The target is a DUF2249 domain-containing protein from Xanthomonadaceae.

Target sequence: MRIRLDLRHLPPPEPMERILDALSTLAPGQWLDASTPMRPLPLWSLLGRDGFAWRLLEDAPGHARMAIWQRGDAAASVSVEASAPP

Starting nanobody, numbered sequentially rather than by an antibody scheme: QVQLQESGGGLVQAGGSLRLSCAASGTISRIRSTGWYRQAPGKERELVASIFGGGNTKYADSVKGRFTISRDNAKNTVYLQMNSLKPEDTAVYYCAVEKYNLRNLGLSITYWGQGTQVTVSS

Predicted complex (target, then binder):
């Protein structure tokens, strides 16, 4: 199940806040599909240490798009693969 | 602003089991981890077990194989199942919640429960 967040219109630090809020309620089989104005580099190291997996789906000026899910969640991982852009 | 309610402590004979519960209420957004620490008289508070948002867990070496931490997100509750208890496990057990510090993501803000006594008799 994809949870879509488009946060490109928000100034820092609001995109980070919204992502962390969504992740605190992420359920098995769910994954977060987040769009932000810039790659959130500080976030990625935190996610790895806290047991999340992530994948950059798009990376263009003004648009970083990423999938985030619980590491080891096979249903979420399969759903991310099925939904990734070509 | 998160409030933690601990339960499940008490007196038990060696070899017995207890299950601790930590129910979180109030402002529960942006939780990074929930876990238990313990402090025996005259000793420093030490980590017992914790569970992170992505599902990974940590355990003190002294409790591995005997204690299991688990989470029920629907109830905002974290459990510590304690099996094969020993007199050395006697301590006050504290629930702790870490939240992400939005001003400095490298740091966490920790909130503590009041503690619950676990006493294991021979």
């Amino acid at each position: 199940m994809r949870i879509r967040l488009d946060l490109r219109h928000l100034p820092p630090p609001e995109p980070m806040e919204r992502i962390l809020d969504a992740l605190s309620t992420l359920a098995p089989g769910q994954w977060l599909d987040a769009s932000t104005p810039m790659r959130p580099l500080p976030l990625w190291s935190l996610l790895g240490r806290d047991g999340f997996a992530w994948r950059l789906l798009e990376d263009a000026p003004g648009h970083a798009r990423m999938a985030i899910w619980q590491r080891g969640d096979a249903a979420a991982s399969v759903s991310v693969e099925a939904s990734a852009p070509p | 602003q998160v409030q933690l309610q601990e339960s499940g402590g008490g007196l038990v004979q060696a070899g017995g089991s207890l299950r601790l519960s930590c129910a979180a209420s109030g402002t529960i957004s942006r939780i990074r981890s929930t876990g238990w620490y313990r402090q025996a008289p005259g000793k420093e508070r030490e980590l017992v077990a914790s569970i992170f948002g992505g599902g990974n867990t940590k355990y003190a070496d002294s409790v591995k194989g005997r204690f299991t931490i688990s989470r029920d997100n629907a109830k905002n509750t974290v459990y510590l199942q304690m099996n094969s208890l020993k007199p050395e496990d006697t301590a006050v057990y504290y629930c702790a919640v870490e939240k992400y510090n939005l001003r400095n993501l490298g740091l966490s803000i920790t909130y503590w429960g009041q503690g619950t006594q676990v006493t294991v008799s021979s």

All structures and binding outcomes described here are computed predictions, not measurements.

## Trial 1: G55A and L105Q

Binder Gly55, in CDR2, grazes target Asp50, while Leu105, in CDR3, rests against target Met16 and Leu46. The swaps are predicted to destabilize the complex. The variant has no reliable modelled pose, so its contacts are unknown. A polar glutamine may suit that hydrophobic patch poorly, but alanine could also restrict CDR2.

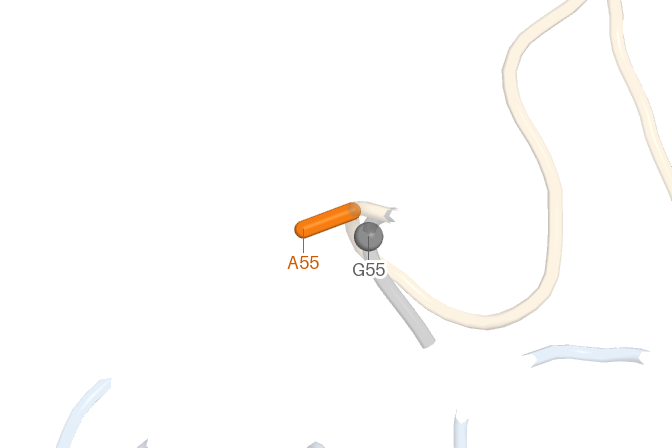
G55A overlaid on the parent's pose, with no target residue near enough to draw; close-ups show old side chains in gray, new ones in orange and target residues in blue. Here and below, any dashes link polar atoms that lie close in one sampled model; only those that persist from model to model count as bonds in the text.

## Trial 2: R30Y and N56H

In CDR1, Arg30 lies along target Glu17, Leu20 and Asp21. In CDR2, Asn56 hydrogen-bonds to the backbone of target Arg49 and touches Gly51. Predicted affinity is essentially unchanged, and the parent stays. Tyr30 retains the Leu20 and Asp21 contacts, while His56 only brushes target residues 49 to 51. Either the lost contacts matter little here or the swaps offset each other.

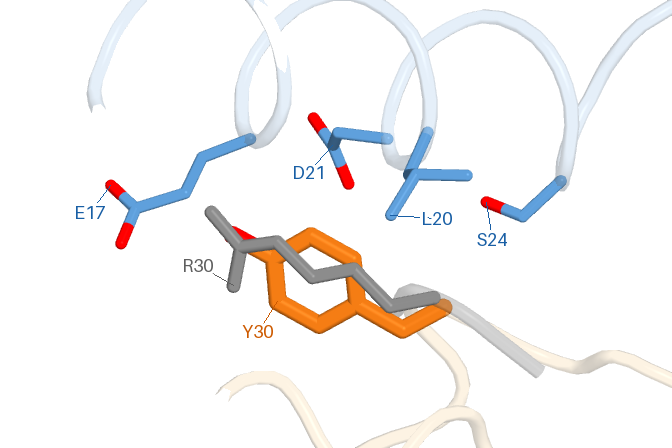
R30Y beside target Glu17, Leu20, Asp21 and Ser24.

## Trial 3: G106D

Gly106, in CDR3, has no lasting contact with the target. The predicted effect of aspartate is positive, and this variant becomes the parent. Asp106 forms a salt bridge with target Arg49, so the gain probably comes from supplying that positive side chain with an acidic partner.

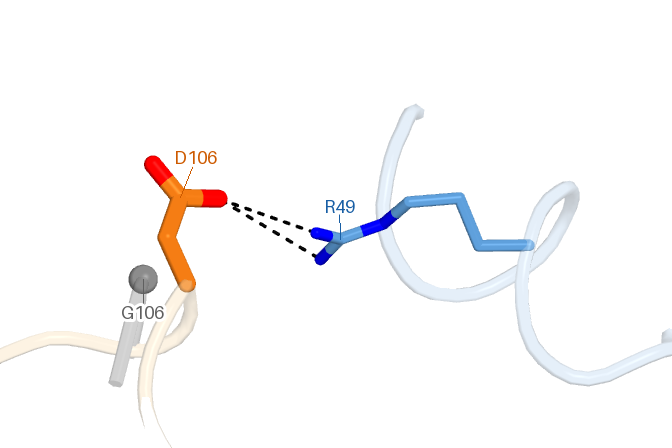
G106D with target Arg49.

## Trial 4: G53H and R103F

The backbone of CDR2 Gly53 hydrogen-bonds to target Gln70, whereas CDR3 Arg103 makes no persistent contact. Together the swaps are expected to reduce affinity, and neither is kept. No dependable pose emerges to show which is responsible.

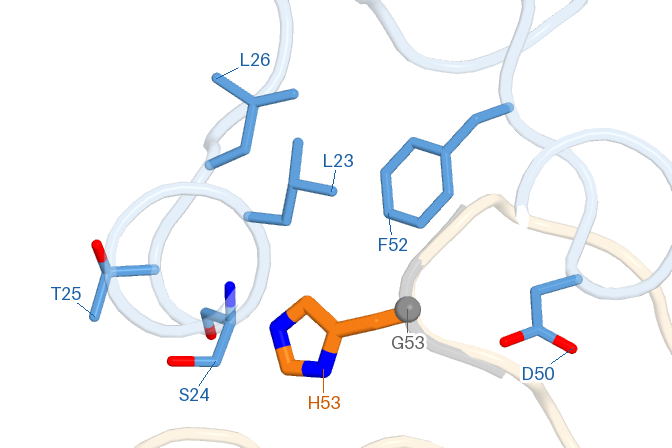
G53H near target Leu23, Ser24, Asp50 and Phe52.

## Trial 5: G53H

This trial changes only Gly53, the binder's backbone link to target Gln70. Predicted affinity is lower, and the parent stands. The pose is again uncertain. Histidine alone is thus enough for a predicted loss in this parent, perhaps because the loop, with its present neighbors, cannot accommodate the ring.

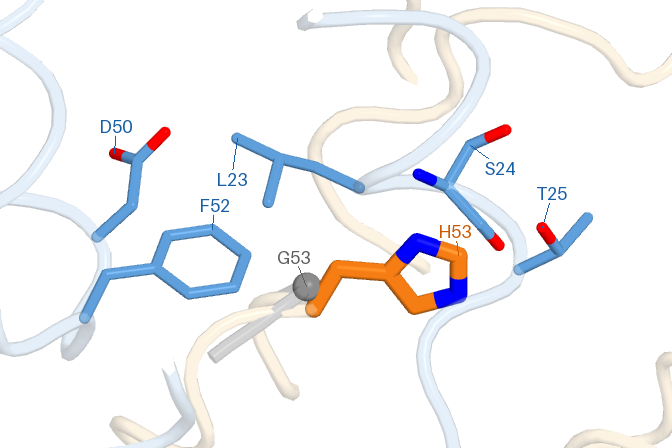
G53H among target Leu23, Ser24, Thr25, Asp50 and Phe52.

## Trial 6: S29R, Y100W and L102V

CDR1 Ser29 skims target Asp21 and Ser24. In CDR3, Tyr100 contacts target Leu20, Leu46 and Asp50, hydrogen-bonding to the last, and Leu102 touches Glu17. The combination is predicted to stabilize the complex, and all three swaps are carried forward.

Arg29 forms a salt bridge with target Asp21, Trp100 keeps tyrosine's packing partners without the hydrogen bond, and Val102 touches both Met16 and Glu17. Binder Leu105 reaches target Leu43 and Asn56 gains a backbone hydrogen bond with target Asp50, although the Asp106 salt bridge disappears. Charge pairing and fuller hydrophobic contact may both help, but no swap can be credited individually.

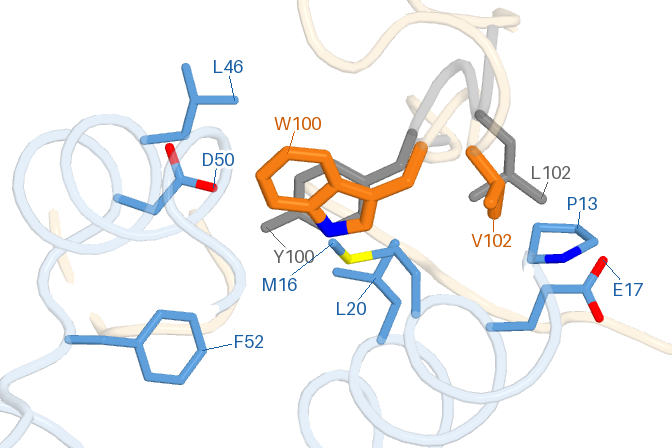
Y100W and L102V with target Met16, Glu17, Leu20, Leu46 and Asp50.

## Trial 7: N56F

Binder Asn56 now hydrogen-bonds to the backbones of target Arg49 and Asp50 and lies against Asp50 and Gly51. Phenylalanine has a negative predicted effect and is dropped. Phe56 retains only the Gly51 contact. Binder Trp100 gains contacts with target Leu23, Asp50 and Phe52, while Leu105 loses target Leu43. Since the polar histidine was tolerated in trial 2, a wholly nonpolar ring may be the difficulty at this polar edge.

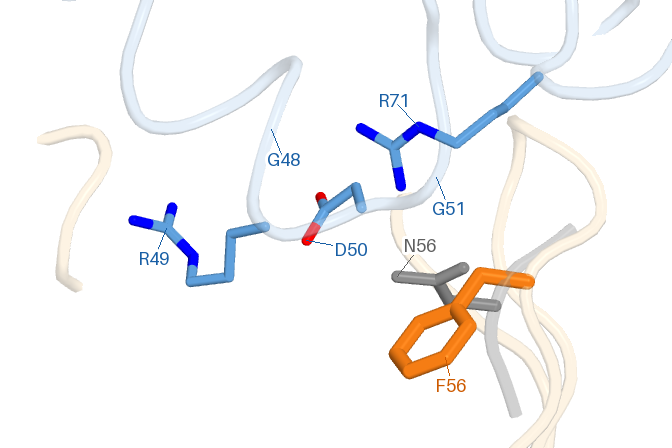
N56F beside target Arg49, Asp50 and Gly51.

## Trial 8: G53H and G54N

Both CDR2 glycines bond through their backbones, Gly53 to target Gln70 and Gly54 to the backbone of target Asp50. Predicted affinity is much higher, making this variant the parent.

His53 settles against target Ser24 and Phe52 and hydrogen-bonds to the Asp50 backbone, while Asn54 just reaches Gln70. Binder Trp100 adds contacts with target Leu23 and Ser24 and a hydrogen bond to Asp50. Binder Phe52 leaves Asp50, and Asn56 loses its hydrogen bonds. CDR2 appears to have reseated. The contrast with trial 5 suggests that histidine depends on Asn54, the trial 6 swaps, or both.

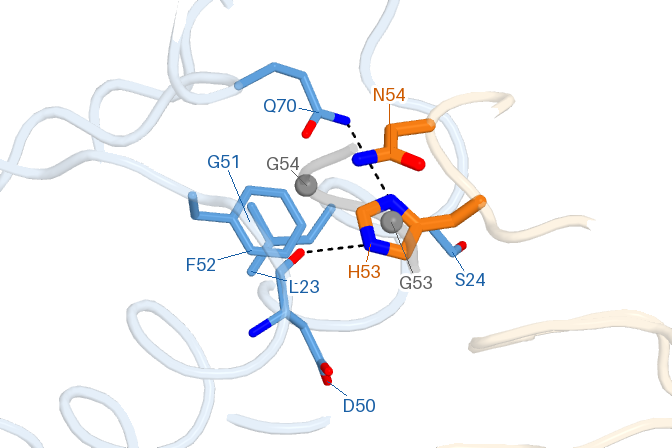
G53H and G54N with target Ser24, Asp50, Phe52 and Gln70.

## Trial 9: S108D

Ser108, in CDR3, does not consistently touch the target. The swap is expected to enhance affinity and is retained. Asp108 forms a salt bridge with target Arg49, which now also contacts binder Arg32 and loses a hydrogen bond to the Leu105 backbone. As in trial 3, pairing this arginine with an acid is the likely benefit, and the acid may also ease repulsion between the two arginines.

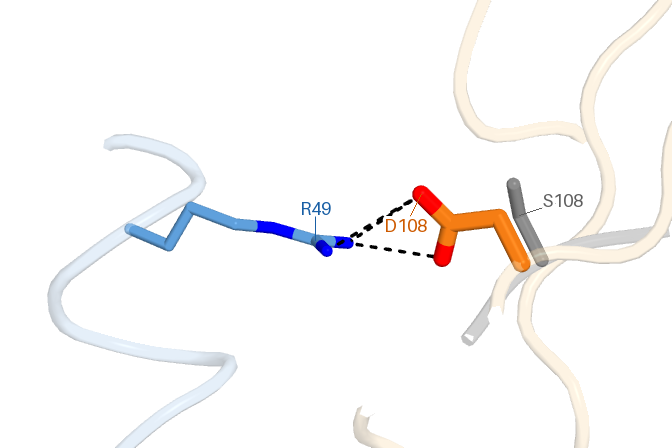
S108D with target Arg49.

## Trial 10: R103F

CDR3 Arg103, which has no stable target contact, is now replaced on its own. The predicted effect is neutral, so the parent remains. Phe103 touches Pro13 in a target loop, but this peripheral contact apparently adds little.

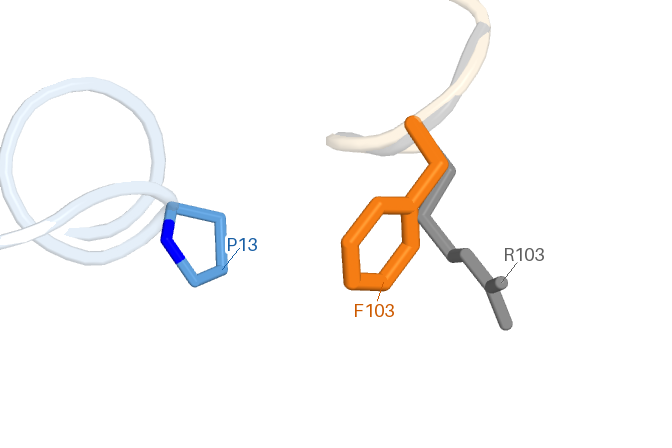
R103F beside target Pro13.

## Trial 11: I28L and W100Y

CDR1 Ile28 makes no regular contact. Trp100 lies against target Leu20, Leu23, Ser24, Leu46, Asp50 and Phe52, with a hydrogen bond to Asp50. Predicted affinity hardly moves, and the parent is kept.

Leu28 also stays clear of the target, while Tyr100 preserves the Leu20 and Leu46 contacts and the hydrogen bond. Binder His53 loses its bond to target Asp50, but binder Phe52 regains contact there and Asn54 bonds to target Gln70. These adjustments may compensate for the smaller ring.

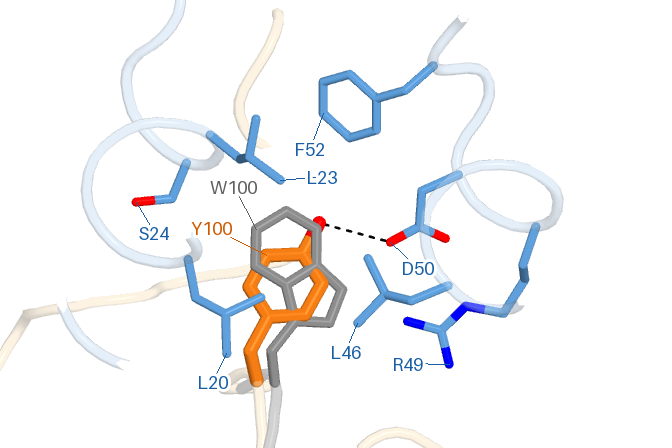
W100Y with target Leu20, Leu23, Leu46, Asp50 and Phe52.

## Trial 12: R30N and L105F

Binder Arg30 runs along target Glu17, Leu20 and Asp21, forming a salt bridge with Asp21. Leu105 sits against target Met16, Pro42, Leu43 and Leu46. The pair is predicted to destabilize the complex severely and is discarded.

Asn30 touches Leu20 and bonds to the Asp21 backbone, without the salt bridge or the Glu17 contact. Phe105 has the same partners as leucine. Lost charge pairing or a poorly fitting ring could be responsible, though the neutral result with tyrosine in trial 2 cautions against blaming charge alone.

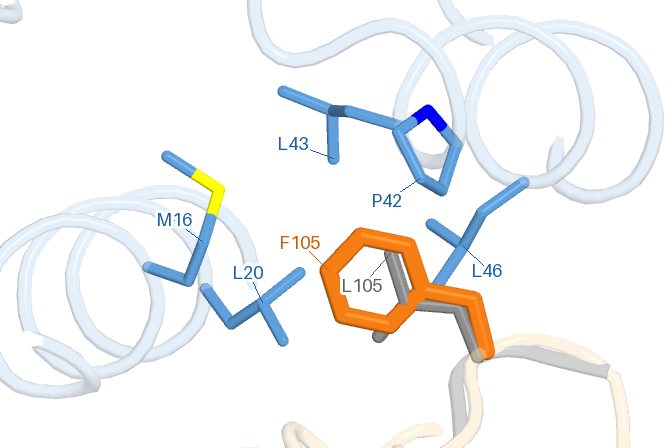
L105F with target Met16, Pro42, Leu43 and Leu46.

## Trial 13: H53G and N54K

Binder His53 contacts target Ser24 and Phe52 and bonds to the Asp50 backbone, while Asn54 lightly touches Asp50 and Gln70. The predicted effect is strongly negative, leaving the parent in place. Gly53 only grazes target Ser24 and Leu26, Lys54 leans on Gln70, and binder Leu105 loses target Leu43. Removing the histidine ring probably costs an anchor, although lysine may contribute too.

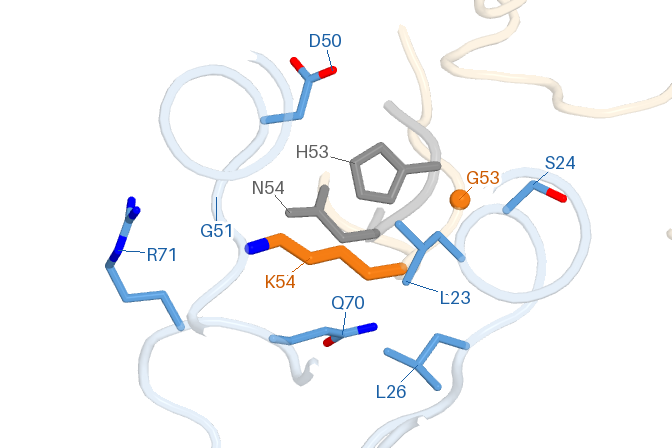
H53G and N54K near target Ser24, Leu26, Asp50 and Gln70.

## Trial 14: I31V, R32H and D108G

In CDR1, Ile31 brushes target Ser24, and Arg32 forms a salt bridge with Asp50 while lying close to the like-charged Arg49. Binder Asp108 pairs with that same arginine. These swaps are expected to reduce affinity and are not adopted.

Val31 behaves like isoleucine, His32 hydrogen-bonds to Asp50, and Gly108 makes no lasting contact. Binder Asp106 takes over the bridge to Arg49, which also bonds to the Leu105 backbone. That substitution apparently cannot make up for losing the bridges from positions 32 and 108.

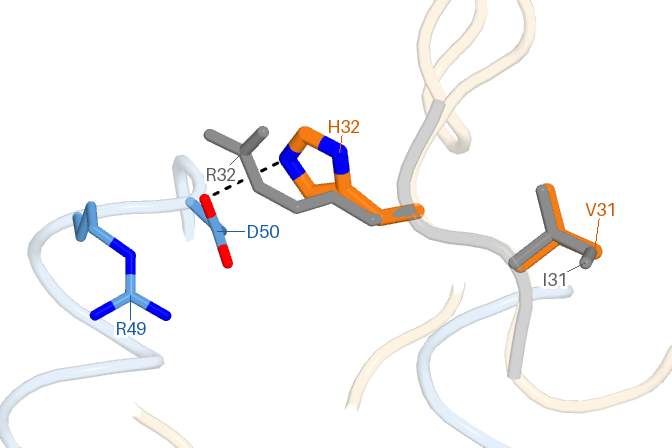
R32H and I31V with target Arg49 and Asp50.

## Trial 15: R29S, W100Y and V102L

This trial reverses the trial 6 swaps. Binder Arg29 now only skims target Asp21, Trp100 spans the surface around target Leu20 and Leu46, and Val102 contacts target Pro13, Met16 and Glu17. Predicted affinity is far lower, so the parent stays.

Ser29 still skims Asp21, Tyr100 covers less surface, and Leu102 misses Pro13. Binder His53 loses its hydrogen bond, Leu105 loses target Leu43, and Asn54 gains contact with target Gln70. Because tyrosine was tolerated in trial 11, positions 29 and 102 are implicated, alone or in combination with it.

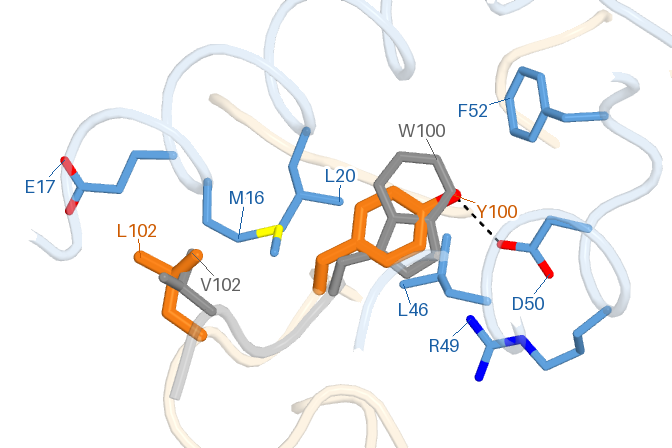
W100Y and V102L with target Met16, Glu17, Leu20, Leu46 and Asp50.

## Trial 16: R29Q and R30K

Binder Arg29 is in slight contact with target Asp21, while Arg30 forms a salt bridge with it and touches Glu17 and Leu20. The swaps are predicted to destabilize the complex, and both arginines remain. Gln29 rests on Asp21, and Lys30 bridges to Glu17 and Asp21 and adds a backbone hydrogen bond to target Ser24. Binder His53 loses Ser24, but otherwise the contacts do little to explain the result.

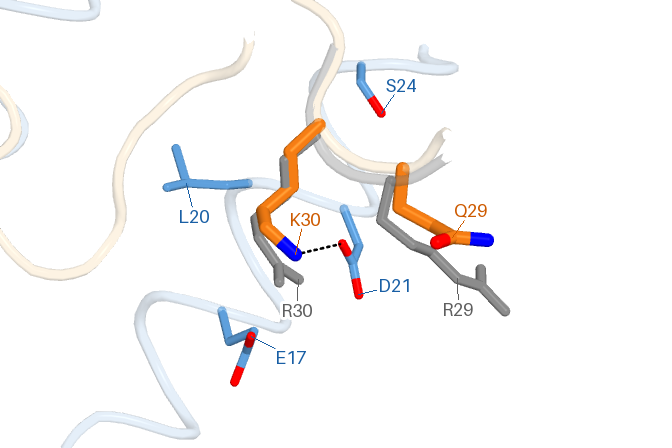
R30K and R29Q with target Glu17, Leu20, Asp21 and Ser24.

## Trial 17: W100Y, L107E and T110L

Binder Trp100 covers target Leu20, Leu46 and their neighbors, whereas Leu107 and Thr110, also in CDR3, have no steady contacts. Affinity is expected to stay about level, and the parent is unchanged. Glu107 and Leu110 remain off the interface, and Tyr100 makes the contacts seen in trial 11. The binder loses the Arg30 salt bridge and His53 hydrogen bond, while Asn54 bonds to target Gln70. Tyrosine again seems an adequate substitute.

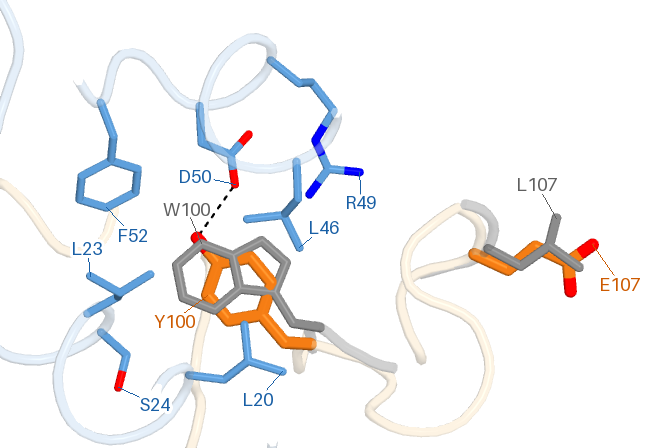
W100Y and L107E with target Leu20, Leu23, Leu46, Asp50 and Phe52.

## Trial 18: H53T

Only binder His53 changes, the residue that meets target Ser24, Phe52 and the Asp50 backbone. The predicted effect is negative, and histidine is retained. Thr53 bonds to the Ser24 backbone instead, and binder Asn54 contacts target Gln70. This single swap supports a role for histidine itself, probably because its ring can both pack against target Phe52 and bond to Asp50.

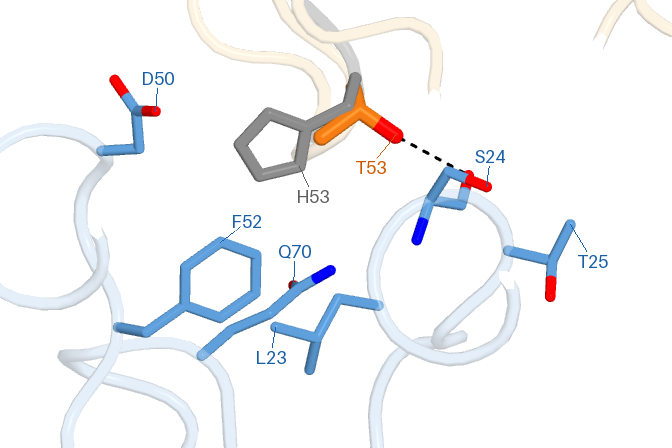
H53T near target Ser24, Asp50, Phe52 and Gln70.

## Trial 19: H53G and W100Y

Binder His53 and Trp100 both contact target Ser24 and Phe52 and hydrogen-bond to Asp50. Replacing them lowers predicted affinity, and the parent holds. Gly53 merely brushes Ser24, and Tyr100 keeps Leu20, Leu46 and the Asp50 bond. Binder Arg30 gains a backbone hydrogen bond to target Asp21, and Asn54 touches target Gln70. Given trials 11, 17 and 18, the missing histidine is the likelier cause.

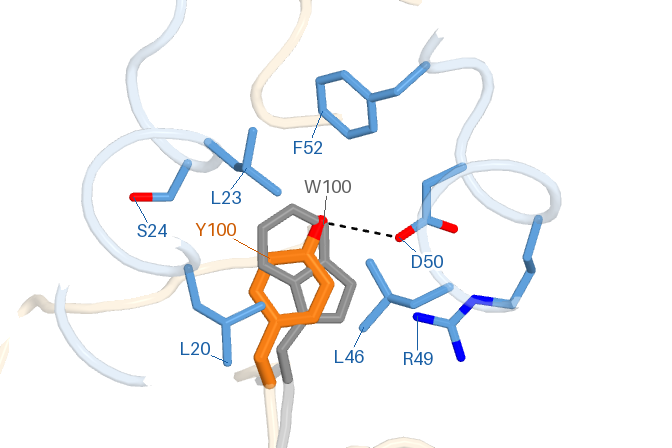
W100Y with target Leu20, Leu23, Ser24, Leu46, Asp50 and Phe52.

## Final design

The best design is the trial 9 variant, carrying S29R, G53H, G54N, Y100W, L102V, G106D and S108D. Its predicted affinity is much higher than that of the starting nanobody, and its interface is modelled with confidence.

Final sequence: QVQLQESGGGLVQAGGSLRLSCAASGTIRRIRSTGWYRQAPGKERELVASIFHNGNTKYADSVKGRFTISRDNAKNTVYLQMNSLKPEDTAVYYCAVEKWNVRNLDLDITYWGQGTQVTVSS

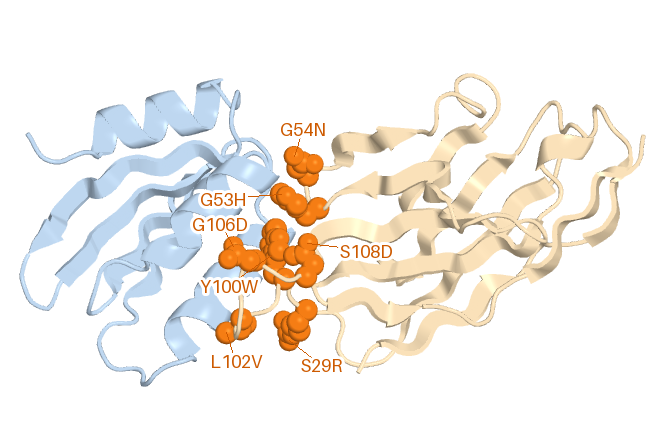
The final complex, with the target in pale blue, the binder in pale orange and side chains that differ from the start as orange spheres.

The predictions favor a binder that covers the target's hydrophobic helical surface and pairs with the charges around it. Binder position 100 suits an aromatic that contacts target Leu20 and Leu46 and hydrogen-bonds to Asp50, with tryptophan and tyrosine both serving. Valine at 102 and leucine at 105 extend the coverage from target Pro13 and Met16 to Pro42 and Leu43. Histidine at 53 is preferred against target Ser24 and Phe52, though only in the later setting that includes Asn54.

Around this core, the favored design places arginines at binder positions 30 and 32 opposite target Asp21 and Asp50, and a CDR3 aspartate at 108 opposite target Arg49, which Asp106 can also reach.

The predictions argue against phenylalanine at binder position 56 and against shrinking His53 once it is seated. Glutamine or phenylalanine at 105, and replacing Arg29, Arg32 or Val102, also look risky, although these were tested only alongside other swaps. Changes at 28, 103, 107 and 110 bring no evident predicted gain.